# Mutating a minibinder against a Phenylobacterium globin

The target is a globin from Phenylobacterium, a member of a family of helical proteins known for binding heme.

Target sequence: MSQAADTAPKPITPYQALGEEVGVRALAEAFYDAMEREPSLAALRAMHGADLTPMKARLADFLIGWTGGPPVYSARHPGRPCVMSAHAPFPIGAEAASQWLACMKIALDEVGAEPALRKLLEPAFERMCQGLRSR

Starting binder, 86 residues: MEELYKILEEKKQELKDALQEARDAGIVKIYLDWPVKRSSIDLLDFVDYLIERKENGGDETIEELKKRIKEFHDQAMKEIKELLKQ

Predicted complex (target, then binder):
């Protein structure tokens, strides 16, 4: 194991802290695995089709750019470069927003995100979830 | 919709002013860049989302949309202020 990482400055972005592309894709995988697994997330799960594989890729693409990595999502979705705008035709209820945040917190825990990193990310996820609610 | 983009520019300036105020006070801003940049981009994206909803037949008034933009922005400002207490 290289000792260079122990003497490097702290990560500049959450993308780097999550382990860059591999780590962010693992987070998206954990997110949808938790959604499929947890009965407490059933309302959120019901909003998705039977096969979550395309959603894992889409969430990962979004999170890569959102956490400070390359803008993969906008490059792959030129008509809808923003995840928020993709929700514009659909109202989001309080239950779905709450379950999305809970699901992401489970995923962050499962991939071992450091407490300091979660302190940065979770309020930003919560703000986004609350903004997407119709009320 | 021009009104919503004018509010966006106003709120982006408030984020810039908050960062500059902290710098002028001599606060060391380790790890503050991402939350501020993220908040600015999220605000733009949120305004685009609200406009898209209205164009897709949403019934919210401009005043209701202004209120939602303010609430979204105020949460981001609270996040930044909490980080400055570190």
């Amino acid at each position: 194991m290289s000792q260079a990482a122990d003497t490097a400055p702290k990560p500049i972005t959450p993308y780097q802290a999550l382990g860059e592309e591999v780590g962010v894709r693992a987070l998206a995988e954990a997110f949808y695995d938790a959604m499929e697994r947890e009965p407490s997330l059933a309302a959120l799960r019901a909003m998705h089709g039977a096969d979550l594989t395309p959603m894992k890729a889409r969430l990962a693409d979004f999170l890569i750019g959102w956490t400070g990595g390359p803008p993969v999502y906008s490059a792959r979705h030129p008509g809808r470069p923003c995840v928020m705008s993709a929700h514009a035709p659909f109202p989001i209820g309080a239950e779905a927003a709450s379950q999305w945040l809970a699901c992401m917190k489970i995923a962050l825990d499962e991939v071992g995100a450091e407490p300091a990193l979660r302190k940065l990310l979770e309020p930003a996820f919560e703000r986004m979830c609350q903004g997407l609610r119709s009320r | 919709m021009e009104e919503l983009y004018k509010i966006l520019e106003e709120k982006k300036q408030e984020l810039k002013d908050a960062l500059q105020e902290a710098r002028d006070a001599g606060i060391v801003k380790i790890y503050l860049d991402w939350p501020v940049k993220r908040s600015s981009i999220d605000l733009l994206d949120f305004v685009d989302y609200l406009i898209e909803r209205k164009e897709n037949g949403g019934d919210e008034t401009i005043e209701e949309l202004k209120k939602r933009i303010k609430e979204f922005h105020d949460q981001a400002m609270k996040e930044i202020k909490e980080l400055l207490k570190q």

The site spans several target helices and their adjoining loops. It includes a largely hydrophobic patch formed by P14, W66, T67, L120 and L121, the charged side chain of R127, and a surface made of M84, A88, G131 and L132. The starting binder meets it with its second and third helices.

Every structure and binding change described here is a computer prediction, not an experimental observation. Each mutant is made from the best design so far, called the baseline, and compared with it. Mutations always refer to the binder.

## W34D

W34D is predicted to impair binding. The tryptophan, in binder helix 2, lies against target P14, W66, T67, L120 and L121, and hydrogen-bonds to the backbone of W66 and T67. With aspartate, the model finds no reliable binding arrangement. A small, charged group is probably a poor substitute for a broad ring on so nonpolar a patch, and the starting design remains the baseline.

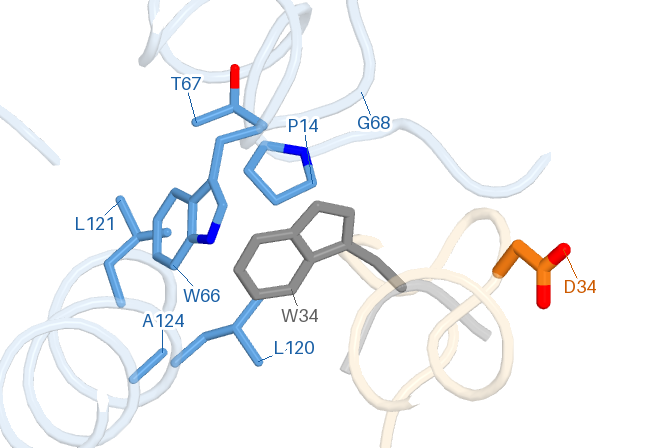
W34D beside target P14, W66, T67, L120 and L121, with the old side chain gray, the new one orange and target residues blue. These views use one predicted model apiece and draw its polar contacts as dashes; only those that persist from model to model count as bonds in the text.

## R38K

The R38K mutant is less likely to bind, by the model. One turn further along helix 2, the arginine rests on target W66 and hydrogen-bonds to its backbone. Lysine keeps the positive charge, yet the complex can no longer be placed with confidence. Charge alone evidently does not satisfy this position; the flat, hydrogen-bonding end of arginine may fit better. The baseline is unchanged.

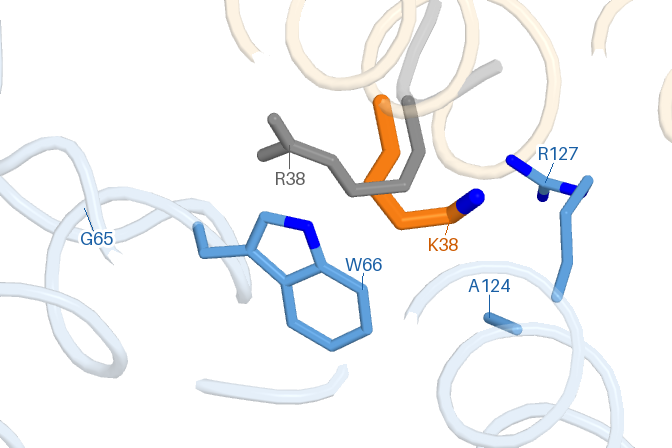
R38K with target G65, W66, A124 and R127.

## I30P

I30P gives a better predicted binder. The isoleucine, in the loop before helix 2, has no lasting contact with the target, and proline only grazes target K10. Farther away, binder Y49 gains a backbone hydrogen bond to target S85. Direct contact explains little here, but proline restricts the backbone and may hold the loop in a useful shape. This mutant becomes the baseline.

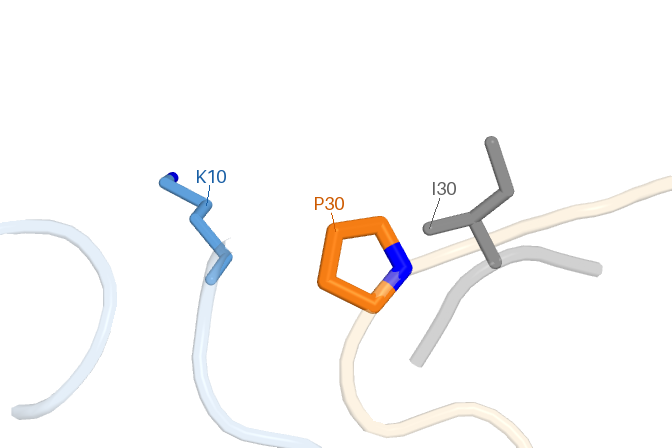
I30P near target K10.

## S39R + Y49E

Together, S39R + Y49E underperform in silico. Both lie in helix 2. The serine only brushes target R127, and arginine brings a like charge close to it. The tyrosine covers target M84, S85, H87, A88 and L132, with hydrogen bonds to S85 and L132, whereas glutamate makes no stable contact. Binder D42 also loses its bonds to target W66 and R127.

Repulsion and lost aromatic packing are both plausible causes, and this mutant cannot separate them. Neither mutation is kept.

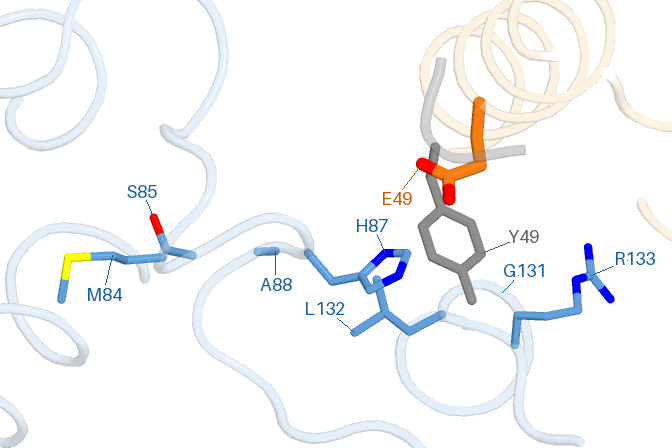
Y49E with target M84, S85, H87, A88 and L132.

## N56Y

N56Y leaves predicted binding about the same. Near the end of helix 2, the asparagine is only just within reach of target A88 and P89. Tyrosine packs against both and hydrogen-bonds to target R80, while binder Y49 loses its bond to target S85. The new contacts may be offset by that loss, or may simply be worth little at the rim of the site. The baseline keeps asparagine.

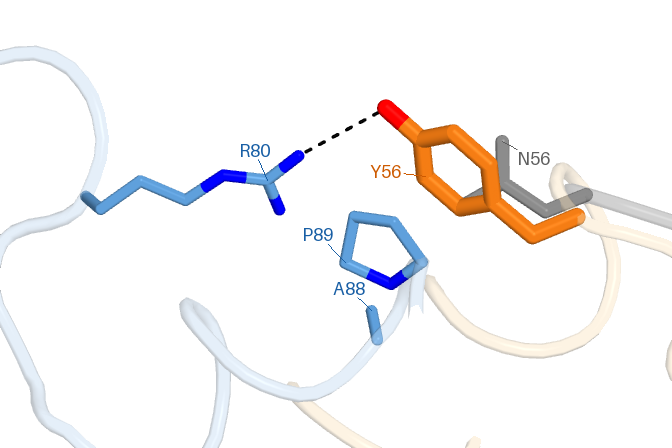
N56Y with target R80, A88 and P89.

## F46Q

F46Q is predicted to bind worse. The phenylalanine in helix 2 sits on target M84 and G131. Glutamine still touches G131 and hydrogen-bonds to its backbone, but leaves M84. Binder D42 loses its bond to target W66, and binder D45 comes away from target C82 and M84.

Although binder R53 and R68 add hydrogen bonds to the backbone of the target's tail, these apparently cannot replace a nonpolar ring against methionine. F46 stays.

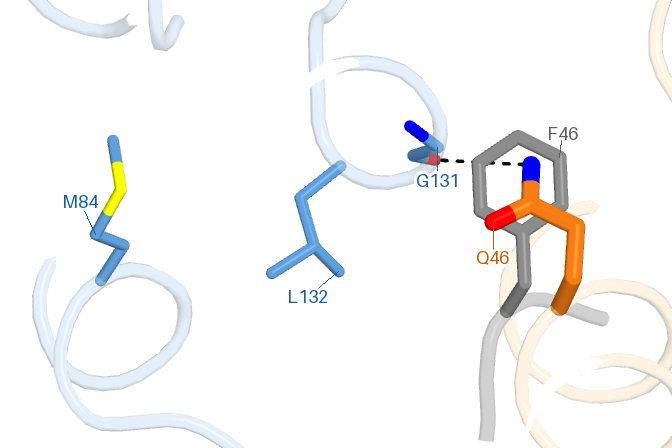
F46Q with target M84, G131 and L132.

## R38Q + D45K

The double mutant R38Q + D45K outperforms the baseline in silico. Glutamine at 38 still leans on target W66, though without arginine's backbone hydrogen bond. At 45, also in helix 2, lysine keeps the contact with target C82 and gives up M84. Binder D33 now reaches target P11, while binder D42 loses its salt bridge to target R127 and binder Y49 its bond to target S85.

These contacts do not readily explain the gain, and neither mutation can be credited alone. Position 38 can clearly do without a positive charge in this combination; glutamine shares arginine's flat, polar end, which lysine lacks. Both mutations enter the baseline.

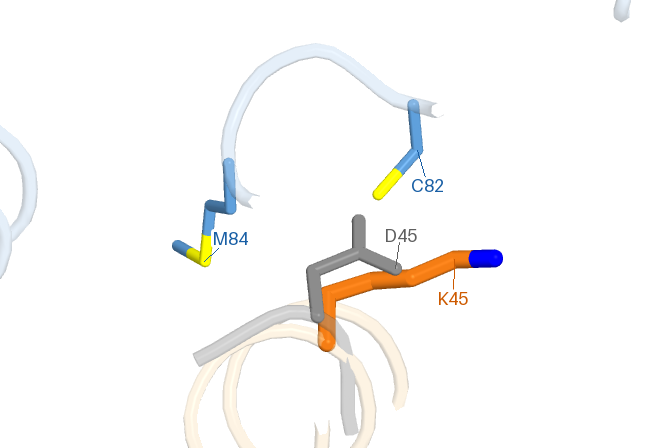
D45K with target C82 and M84.

## D33R

D33R makes a poorer predicted binder. The aspartate, early in helix 2, touches target P11, whereas arginine finds no steady partner. Nearby, binder Y31 loses its packing on target T13, P14 and A17. The longer, oppositely charged side chain may unsettle this end of the helix, a cost that the restored salt bridge from binder D42 to target R127 does not cover. Aspartate is retained.

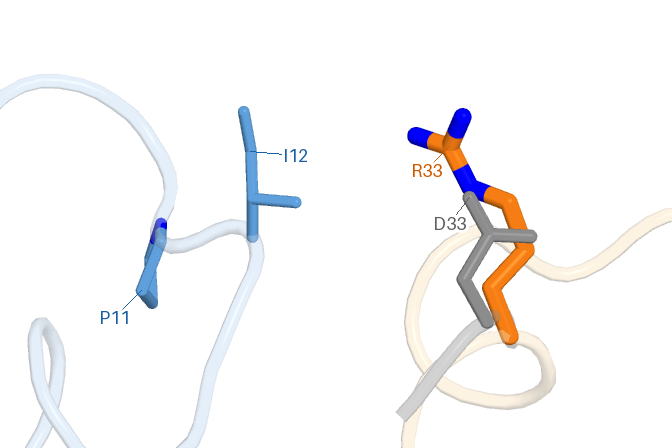
D33R with target P11 and I12.

## D42E

With D42E, the design is far less likely to bind, by the model. The aspartate, midway along helix 2, hydrogen-bonds to target W66, while glutamate merely rests against it. Other contacts go too: binder Y31 with target E114, binder K45 with target C82, and binder R68 with the target G131 backbone.

The charge is the same, so length is the likely problem. One extra methylene seems to carry the carboxylate out of bonding position and disturb the surrounding fit. D42 remains.

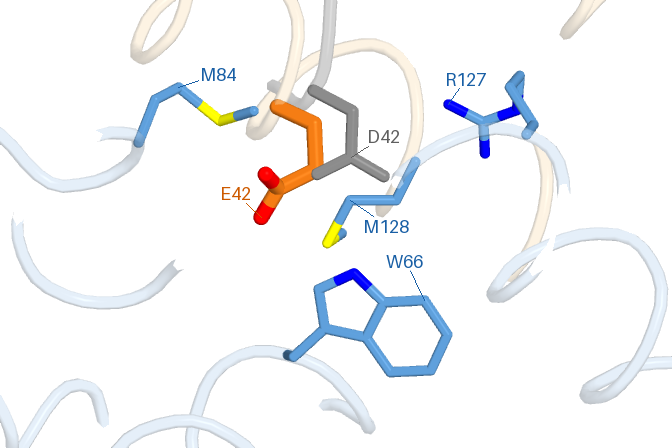
D42E with target W66, M84, R127 and M128.

## F72I

F72I is predicted to impair binding severely. From helix 3, the phenylalanine packs against target M84, R127 and G131. Because glycine has no side chain, it leaves room for a flat ring to approach the target helix closely. Isoleucine is hydrophobic but shorter and branched, and probably cannot span that surface. No dependable complex emerges, and the mutation is dropped.

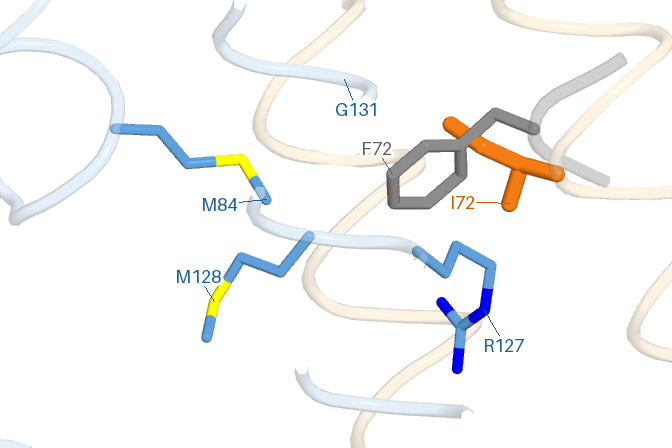
F72I laid onto the earlier design's pose, with target M84, R127, M128 and G131.

## L83R

The L83R mutant underperforms in silico. The leucine, near the end of helix 3, makes only marginal contact with target L120. Arginine packs more fully on it, and binder L32 gains contact with target P11, so the contacts do not account for the decline. A charge beside a hydrophobic patch may be unfavorable, or leucine may support the binder's own fold. The baseline keeps L83.

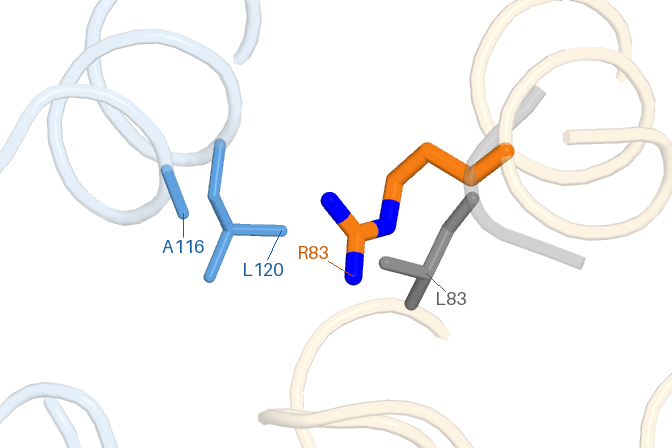
L83R with target A116 and L120.

## F72L

F72L is a much poorer predicted binder. Like isoleucine, leucine yields no trustworthy pose in place of the ring that lies on target M84, R127 and G131. With two differently branched side chains faring alike, hydrophobicity alone appears insufficient, and the size and flatness of phenylalanine are the likely requirements. F72 stays in the baseline.

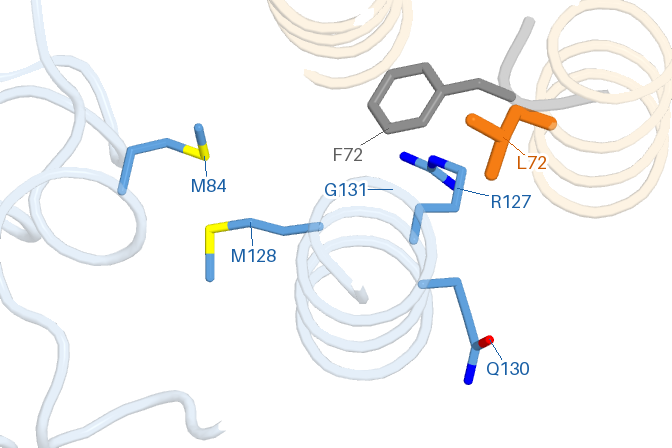
F72L with target M84, R127, M128, Q130 and G131.

## P35L

P35L is predicted to bind much better. Both proline and leucine, in helix 2, pack against target L120. Around them, binder W34 gains contact with target T13 and binder D42 recovers its salt bridge to target R127, while binder Y31 loses its hydrogen bond to target E114.

Leucine offers a larger nonpolar surface and restores the backbone NH that proline lacks, so it may improve both the packing and the helix that carries W34. The same exchange of backbone rigidity for flexibility need not help in a loop, as position 30 suggests. This mutant is the new baseline.

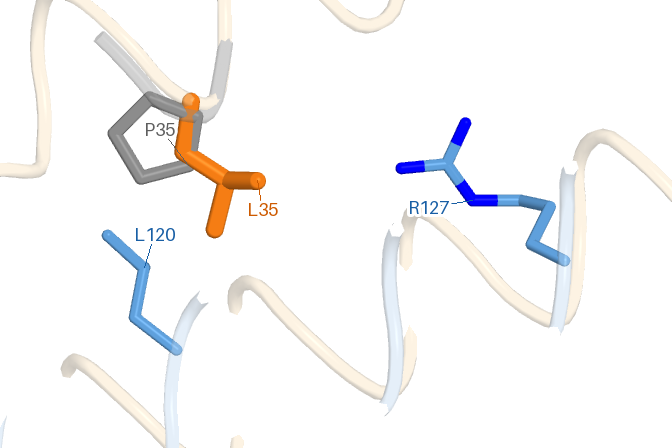
P35L with target L120 and R127.

## E60D

Predicted binding is essentially unchanged by E60D. In the loop between helices 2 and 3, the glutamate lies against the target's last residue, R135. The shorter aspartate loses that contact, and the salt bridge from binder D59 to R135 goes as well. Exposed interactions with a chain end, which is often mobile, probably contribute little. The baseline stands.

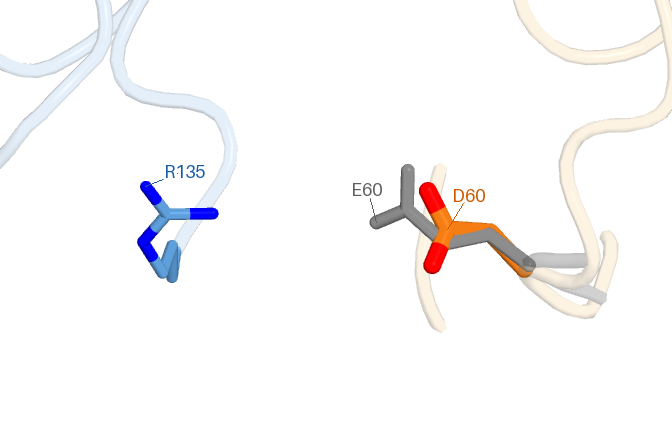
E60D near target R135.

## Y31A + A76L

Y31A + A76L is predicted to impair binding greatly. At the start of helix 2, the tyrosine spreads over target I12, T13, P14, A17, L117 and L120; alanine reaches only L120. In helix 3, residue 76 touches target R127 whether it is alanine or leucine.

Binder P30 also loses a backbone hydrogen bond with target I12, binder W34 leaves target T13, and binder D42 loses its salt bridge to target R127. Removing the ring is the more obvious suspect, but crowding by leucine cannot be excluded. Neither mutation is carried forward.

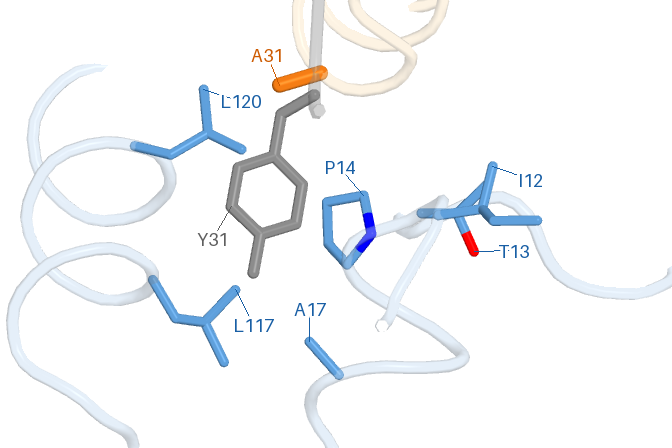
Y31A with target I12, T13, P14, A17, L117 and L120.

## Y31I

Y31I strongly underperforms in silico. Isoleucine keeps contact with target T13, P14 and L120 but not with I12, A17 or L117, and binder W34 loses its packing on target T13 and L121. This single mutation shows that replacing the tyrosine is enough for a large predicted loss. As the alanine mutant also suggests, the ring probably both covers the patch and helps seat W34. Tyrosine is kept.

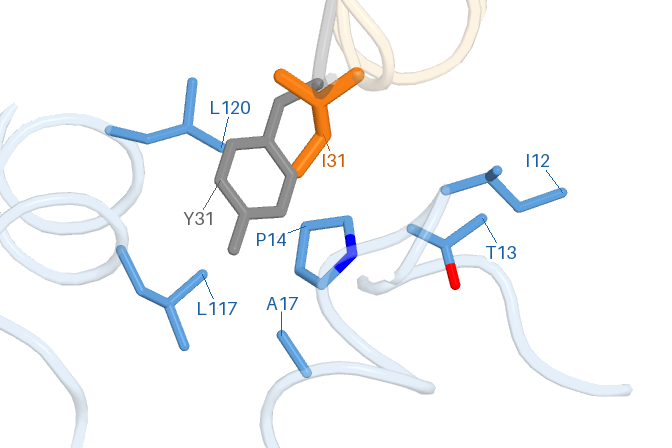
Y31I with target I12, T13, P14, A17, L117 and L120.

## E60Y

E60Y is neither a better nor a poorer predicted binder. Where the loop glutamate packs on target R135, tyrosine only skims target S134 and R135. The salt bridges from binder D59 to target R135 and from binder D42 to target R127 both disappear, at little apparent cost. Position 60 seems to tolerate very different side chains, and the baseline retains glutamate.

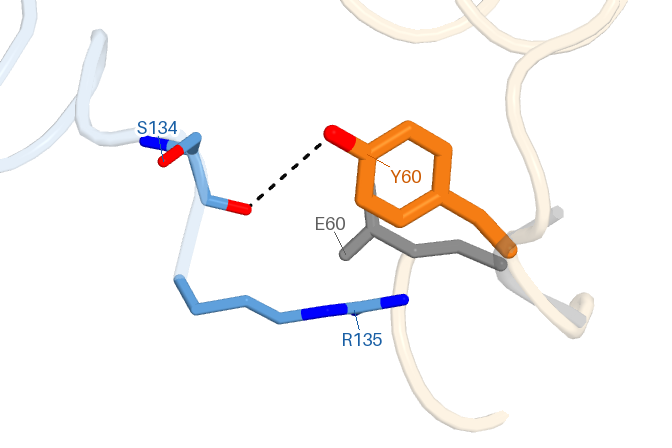
E60Y near target S134 and R135.

## What the target wants from a binder

The best design carries I30P + P35L + R38Q + D45K. It has a confidently modelled interface and is predicted to bind far better than the starting design.

Final binder: MEELYKILEEKKQELKDALQEARDAGIVKPYLDWLVKQSSIDLLKFVDYLIERKENGGDETIEELKKRIKEFHDQAMKEIKELLKQ

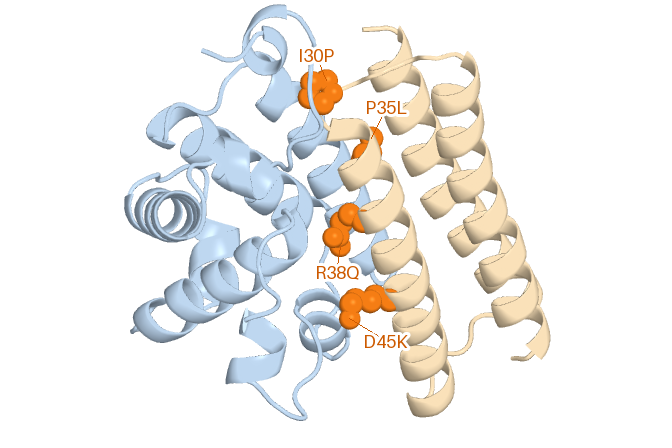
The whole final complex, with the target pale blue, the binder pale orange and side chains that differ from the start as orange spheres.

The predictions favor aromatic side chains at both ends of the site. At one end, binder Y31 and W34 cover the hydrophobic patch around target P14 and L120, with W34 also bonding to the backbone of target W66 and T67. Leucine at binder 35 and proline at loop position 30 appear to support them. At the other, binder F46 and F72 lie on target M84 and G131. Binder Y49 extends that packing to target A88 and L132, although its role is tested only in a double mutant.

Between these groups, the model favors the short aspartate at binder 42, hydrogen-bonded to target W66. That bond tracks the outcomes more closely than its salt bridge to target R127. Binder Q38 and K45 are favored as a pair, while positions 56 and 60 on the rim appear tolerant.

The predictions argue against replacing the aromatic rings with aliphatic or polar side chains, lengthening D42, or placing lysine at binder 38 or arginine at 33 or 83. A positive charge next to target R127 is also suspect. On this surface, preserving charge or hydrophobicity is no guarantee of preserving predicted binding: the side chain also needs the right length and shape.